Nanobody edits against a teleost profilin

A tyrosine on the C-terminal helix of profilin, an actin-binding protein taken here from a teleost fish, sits at the center of the site this nanobody covers.

Target sequence: MSWIGYVTSLMDRGYTVDAAIVGCLTGQESVWAAHPGGDFERITPHEIQRLLIKDRGELFSNGLTLANTKCTVLRDRLNEDGVFTMDLRTKGTELQPDTFNICVGKSGQALVLVKGKKDVHGGKLNPMVDDMAAYLRKANL

Starting nanobody: QVQLVESGGGLVQVGGSLRLSCVVSGSLDSKSVMGWYRQAPGKRREMVADIAGRYIRIYAGSVKGRFTISRDNAKKTSYLQMNNVKPEDTGVYYCRLVQGGDYWGQGTQVTVSS

Here is the predicted structure of the unmutated complex.
Amino acid sequence: MSWIGYVTSLMDRGYTVDAAIVGCLTGQESVWAAHPGGDFERITPHEIQRLLIKDRGELFSNGLTLANTKCTVLRDRLNEDGVFTMDLRTKGTELQPDTFNICVGKSGQALVLVKGKKDVHGGKLNPMVDDMAAYLRKANL
Amino acid sequence: QVQLVESGGGLVQVGGSLRLSCVVSGSLDSKSVMGWYRQAPGKRREMVADIAGRYIRIYAGSVKGRFTISRDNAKKTSYLQMNNVKPEDTGVYYCRLVQGGDYWGQGTQVTVSS
Repeated sequence: MSWIGYVTSLMDRGYTVDAAIVGCLTGQESVWAAHPGGDFERITPHEIQRLLIKDRGELFSNGLTLANTKCTVLRDRLNEDGVFTMDLRTKGTELQPDTFNICVGKSGQALVLVKGKKDVHGGKLNPMVDDMAAYLRKANL
Repeated sequence: QVQLVESGGGLVQVGGSLRLSCVVSGSLDSKSVMGWYRQAPGKRREMVADIAGRYIRIYAGSVKGRFTISRDNAKKTSYLQMNNVKPEDTGVYYCRLVQGGDYWGQGTQVTVSS
């Protein structure tokens, strides 16, 4: 089975600019597939590990990066049973002054990441991410 | 008790269109996976399309851009719209439902003729 088909499904909705499926099992963190040419291709194992740290308050205080792009944590329910999502926002830079919302969803073995187009509300991303994470869980992933 | 009944199969000319339907009797979870699979003579059953919840649609590479899966939860029905059909689309098409159990329909024949 090709993981790129899952990424294509996330990109086909018309309101997303980047997407990835990443493995999140301890010691096996890696990008399984990402939108070709998007930033999420360059997410590192360390960045995946940081999404999963136990001290969640530290993430709110200090933020995180994805493909070296700084993000703030808006809401964190990644470890909450029945929810399994986390909402992030990119920080603007001189080269990319716009900010973008990112939703992270968790399955058994993977994280689903989706970055919305400019001005797409995080609430529009959550149901898509939830559907994909649930699909992966039903496939024991 | 869940049962799946496919309909809409038949003979269609190359380049033509056909719509398959699958009706679920019994309960249908809105978060279920509904799928369409097919089996050509002498080949193994292969996935054609899955629809998961409201937002996720996955297609086999051979049908992407030509086929569309959809669902209507109020009618407990999934649909497979087959456009621009090719001879290799010939086979028996099966509806699948995954929602705590793994359920299959009995299949509907699609034959693509020149």

Numbering is sequential along each chain and follows no antibody scheme. All structures and binding effects here are computed estimates that still await experimental testing.

The tyrosine is profilin's Y135. Its helix also carries P127, M128, D130, D131, M132 and K138, and the neighboring N-terminal helix presents Y6, S9, D12 and R13. The nanobody meets them mostly through CDR2, with help from CDR1 and a salt bridge from framework K64 to D12. Each round edits the template, the best design so far. Edited residues always belong to the nanobody, and the residues they contact belong to profilin.

Round 1. A52Y, Y55D and R57T all fall in CDR2. A52 rests on Y135, while Y55 lies against R13, P127, M128 and D131, with a backbone hydrogen bond to D131. R57 makes a backbone hydrogen bond to S9. The variant is a drop, predicted to bind far worse. It has no reliable pose, but a bulky ring may crowd Y135, and an aspartate may be repelled by D131.

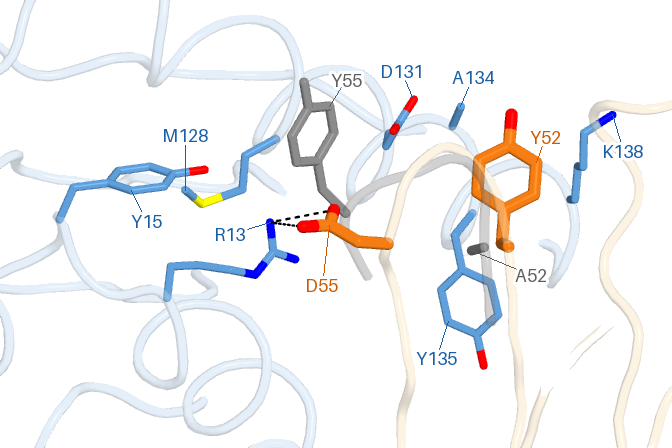
Y55D and A52Y near profilin's R13, M128, D131 and Y135, with old side chains in gray, new ones in orange and target residues in blue. Each close-up shows one of several predicted models, with close polar atoms joined by dashes; the text follows the consensus of the predictions, so the two can differ.

Round 2. V33T changes a CDR1 residue touching Y135 and K138, and I58L a CDR2 residue touching Y6 and Y135. The variant's predicted engagement with profilin intensifies, and it becomes the template. T33 keeps only Y135, while L58 still meets both tyrosines. Leucine's different branching may fit the rings better, though the contacts do not explain the gain or show which edit supplies it.

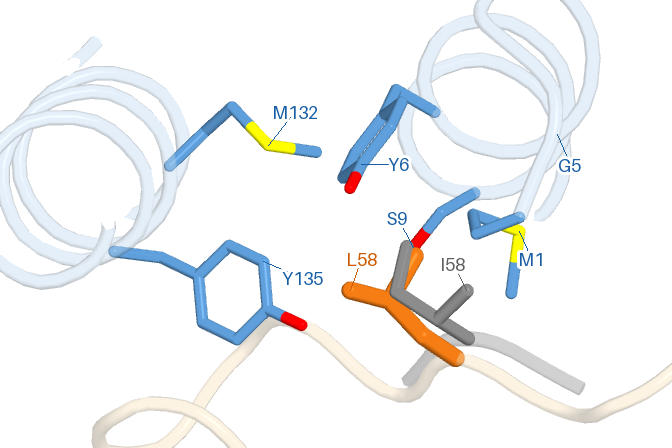
I58L with profilin's M1, Y6, M132 and Y135.

Round 3. G53A adds a methyl group where glycine only grazes D131, and Y55R replaces the ring lying on P127, M128 and D131. The pair leaves the predicted hold on profilin much looser than the template's. No dependable pose emerges. Arginine could pair with D131 in principle, but it gives up a flat packing surface, and the loop may also need glycine's flexibility.

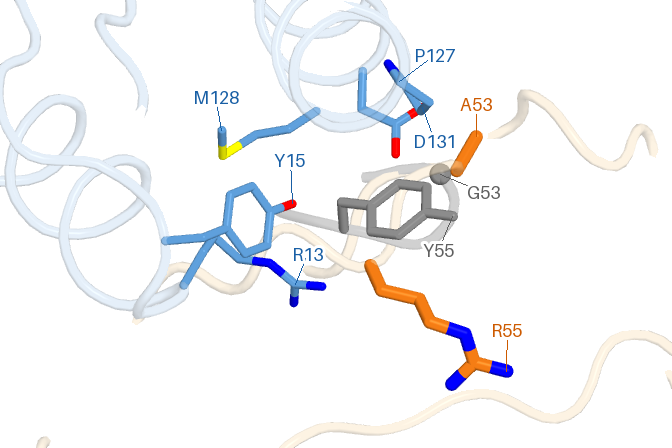
Y55R and G53A, laid onto the template's pose, near profilin's R13, P127, M128 and D131.

Round 4. K31R, G53Y and I56H come together. In CDR1, K31 forms salt bridges with D130 and D131 and a backbone hydrogen bond with K138. G53 skims D131, and I56 sits against D131 and M132. Modeling suggests that the nanobody loses much of its affinity, and its placement becomes uncertain. Position 53 may have no room for a ring, and polar histidine may suit M132 poorly.

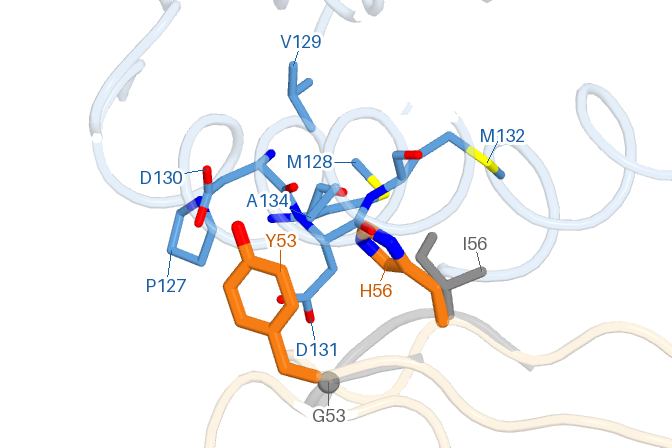
I56H and G53Y, laid onto the template's pose, near profilin's M128, D131 and M132.

Round 5. T33Y and D50L alter two neighbors of Y135: T33 touches it, and D50 both touches it and hydrogen-bonds to it. Y55R again replaces the ring on P127, M128 and D131. Placed in the template, the edits shift predicted binding very unfavorably, with no trustworthy pose. Leucine cannot reproduce D50's side-chain hydrogen bonding, one plausible cost among three substantial changes.

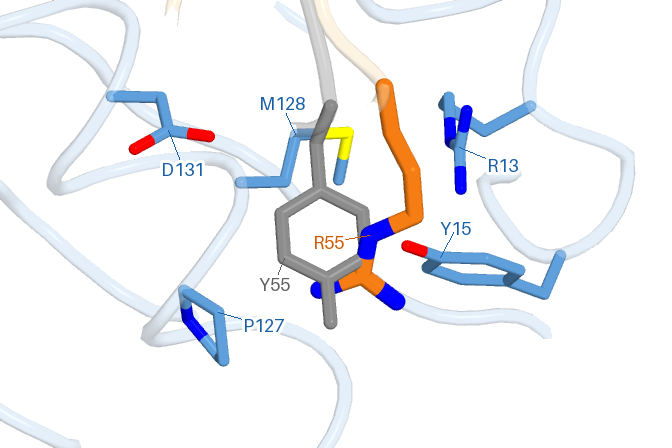
Y55R, laid onto the template's pose, near profilin's R13, P127, M128 and D131.

Round 6. K31R changes the partner of D130 and D131, A52H enlarges the alanine on Y135, and Y59D replaces a CDR2 residue that just brushes M1. This variant is a drop, expected to bind far worse, and its binding geometry is unresolved. Both rings tried at 52 now accompany large losses, which suggests that the space beside Y135 is tight.

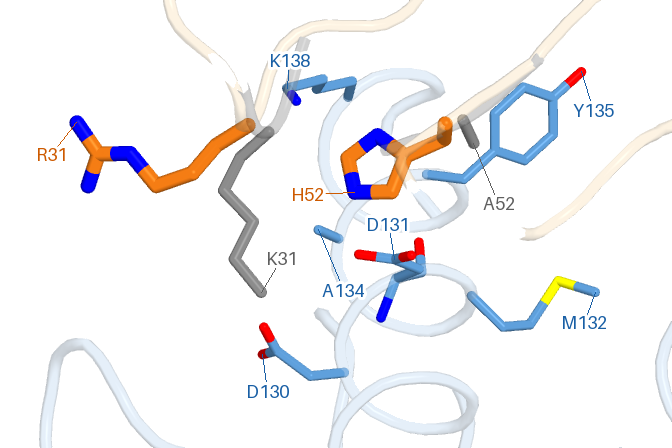
K31R and A52H, laid onto the template's pose, near profilin's D130, D131, Y135 and K138.

Round 7. S32T modifies a CDR1 residue in marginal contact with K138, and Y55H puts a smaller ring on P127, M128 and D131. Engagement with profilin likely fades. T32 remains peripheral, while H55 keeps the tyrosine's contacts and adds packing on R13, a backbone hydrogen bond to R13 and another hydrogen bond to D131. These extra contacts do not account for a loss. Perhaps polar bonds near solvent fail to repay the smaller nonpolar surface.

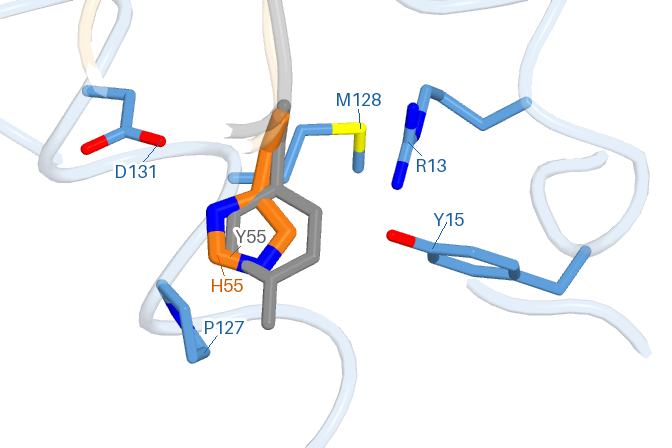
Y55H with profilin's R13, P127, M128 and D131.

Round 8. A52H, Y55W and L58M change the alanine on Y135, the tyrosine on P127, M128 and D131, and the leucine on Y6 and Y135. They leave the computed hold far looser, and the nanobody finds no convincing position. Crowding at 52 is again a suspect, so this round says little about tryptophan or methionine alone.

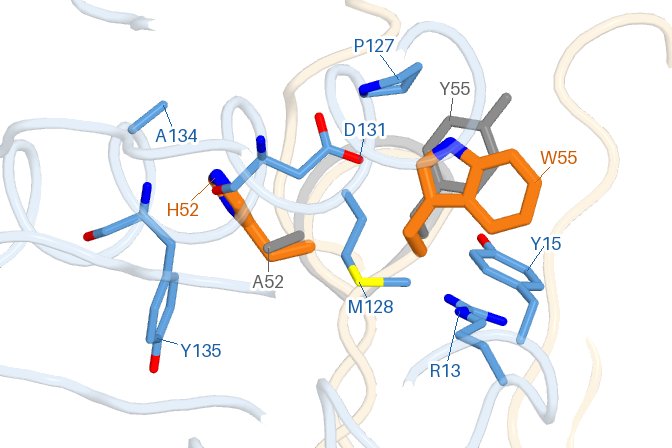
Y55W and A52H near profilin's R13, M128, D131 and Y135.

Round 9. K31R replaces the lysine bridging D130 and D131. R57K replaces an arginine that bonds through the backbone to S9 and lies close to the like-charged R13, and L58F enlarges the residue on Y6 and Y135. Modeling suggests a large loss of affinity. R31 keeps D130 and K138 but not D131, K57 keeps S9, and F58 extends to M1, S9 and M132. Meanwhile the nanobody's D50 stops packing on Y135, and its Y55 on D131. The larger ring may prop the surfaces apart, gaining contacts at its neighbors' expense.

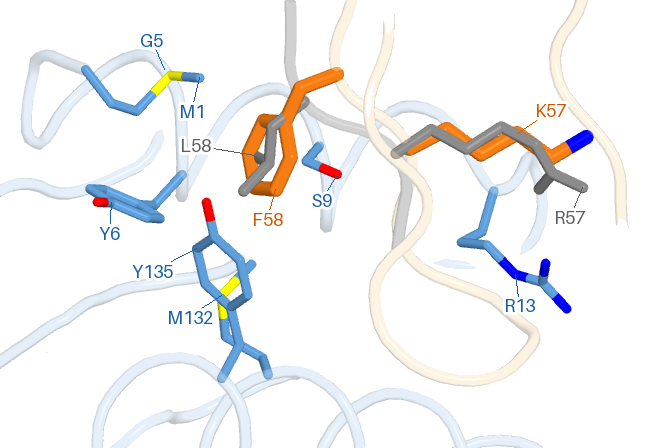
L58F and R57K with profilin's M1, Y6, S9, R13, M132 and Y135.

Round 10. D50E lengthens the hydrogen-bond partner of Y135, and L58N makes the residue on Y6 and Y135 polar. In the template they shift predicted binding sharply for the worse, leaving the pose in doubt. An extra methylene may misplace the carboxylate, and an amide is probably a poor substitute for leucine against two aromatic rings.

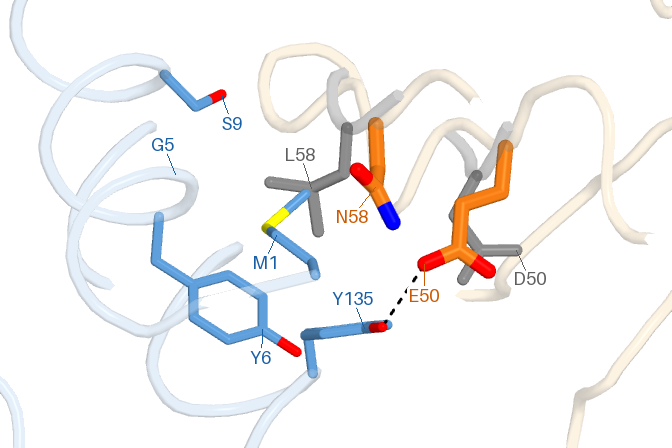
L58N and D50E with profilin's Y6, S9 and Y135.

Round 11. T33Q lengthens a residue resting on Y135, and R54N removes the charge from a CDR2 residue with a backbone hydrogen bond to D131. The variant is a drop, predicted to bind worse. Both contacts survive, so the cause is unclear. Flexible glutamine may sit less snugly on the ring than a compact, branched side chain.

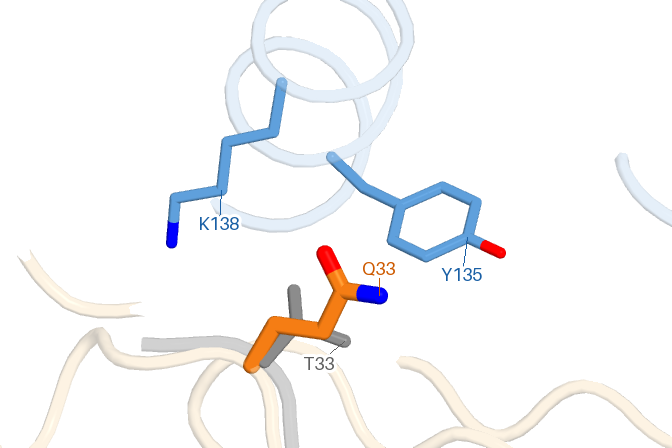
T33Q with profilin's Y135 and K138.

Round 12. T33W enlarges the threonine on Y135, I56S shrinks the isoleucine on D131 and M132, and V98E puts an acid where CDR3 touches K138. Engagement likely fades a great deal, and no pose can be trusted. Any attraction between glutamate and K138 is plausibly outweighed by crowding at 33 or lost packing at 56.

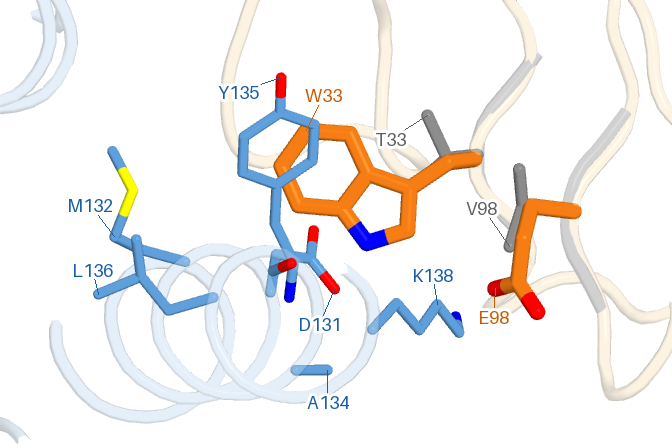
T33W and V98E, laid onto the template's pose, near profilin's A134, Y135 and K138.

Round 13. R54E reverses the charge of the residue bonded through the backbone to D131, and L58V shortens the one on Y6 and Y135. The predicted hold stays about as it was, and the template is unchanged. E54 and V58 keep the same contacts. Unless the two effects cancel, the side chain at 54 matters little, as suits a backbone contact. That makes T33Q the likelier cause of the loss in round 11.

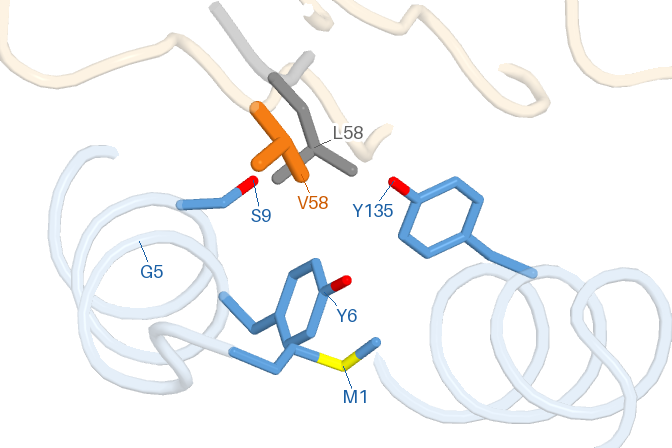
L58V with profilin's Y6, S9 and Y135.

Round 14. K31R again replaces the lysine paired with D130 and D131, this time with R57F, at the arginine bonded to S9 and close to R13. Modeling suggests that the nanobody gains affinity, and both edits enter the template. R31 keeps the D130 salt bridge and the K138 bond but loses D131. F57 keeps the S9 bond while removing a positive charge beside R13. Relief of that repulsion is a reasonable explanation, although neither edit is tested alone.

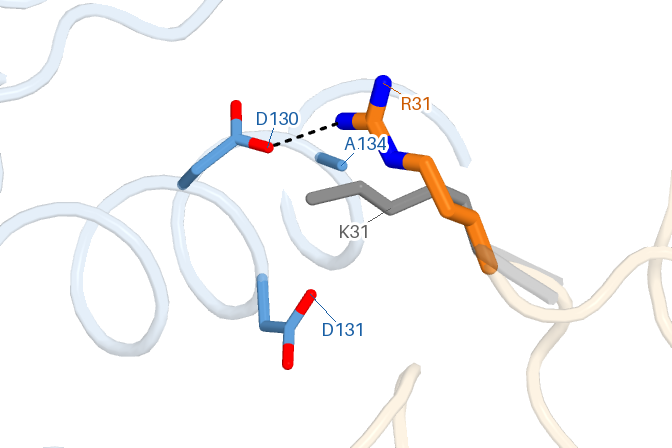
K31R with profilin's D130, D131 and A134.

Round 15. F57K restores a positive charge at the residue bonded to S9, L58I reverts the contact with Y6 and Y135, and V98L enlarges a residue now only grazing K138. Placed in the template, they shift predicted binding unfavorably. K57 and I58 keep their partners and L98 packs against K138, but the nanobody's M47 leaves M1 and its Y55 stops packing on D131. Undoing parts of two earlier gains probably costs more than L98 can return.

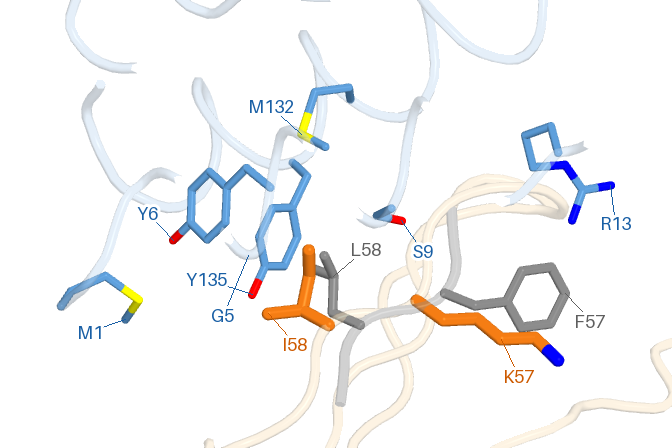
L58I and F57K with profilin's Y6, S9, R13 and Y135.

Round 16. I56Y replaces the isoleucine on D131 and M132. With it come M34L in CDR1 and D102I in CDR3, where neither original residue contacts profilin consistently. The variant is a keeper, predicted to bind better, and all three edits are retained. Y56 keeps D131 and M132, adds S9, L10 and Y135, and hydrogen-bonds to S9. Nearby, L58 gains M1 and V98 settles on K138, while M47 loses M1 and F57 loses its S9 bond. A ring spanning both helices is the likeliest source of the gain, but L34 and I102, still without steady contacts, could contribute indirectly.

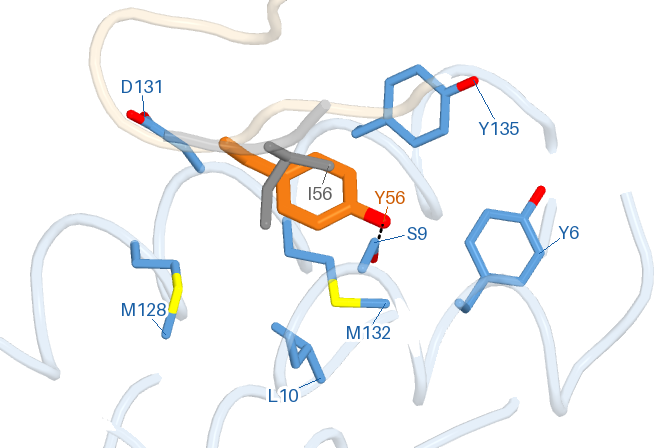
I56Y with profilin's S9, L10, D131, M132 and Y135.

The round 16 design is the best overall, carrying K31R, V33T, M34L, I56Y, R57F, I58L and D102I. It is predicted to bind far better than the start, with a confidently modeled interface in which F57 lies against R13.

Final nanobody: QVQLVESGGGLVQVGGSLRLSCVVSGSLDSRSTLGWYRQAPGKRREMVADIAGRYYFLYAGSVKGRFTISRDNAKKTSYLQMNNVKPEDTGVYYCRLVQGGIYWGQGTQVTVSS

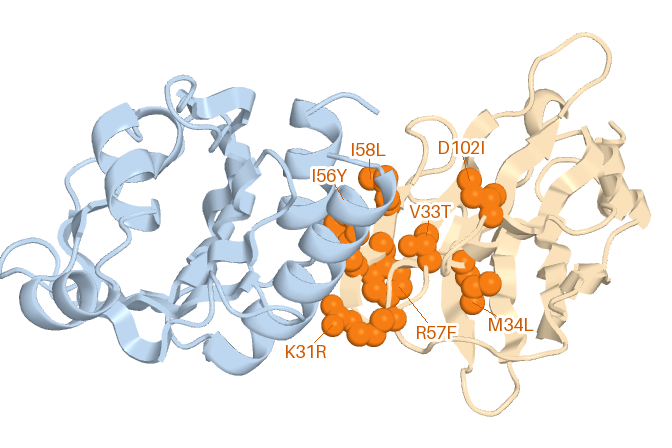
The final complex, with profilin in pale blue, the nanobody in pale orange and side chains that differ from the start as orange spheres.

On this profilin, the predictions favor a close fit around Y135: compact threonine at nanobody position 33, aspartate at 50 for the hydrogen bond, alanine at 52, and a medium aliphatic residue such as leucine at 58, which also reaches Y6. They favor aromatics along CDR2, with Y55 on P127, M128 and D131, Y56 bridging the helices from S9 to M132, and uncharged F57 against R13. At the rim, the best models pair a basic residue at 31 with D130, and K64 with D12, while position 54 appears tolerant.

The predictions argue against bulk at 33, 52 or 53, replacing D50 or Y55, an aromatic or polar residue at 58, and positive charge at 57. Every round combines edits, so these preferences are inferences, and additional contacts alone do not reliably signal better predicted binding.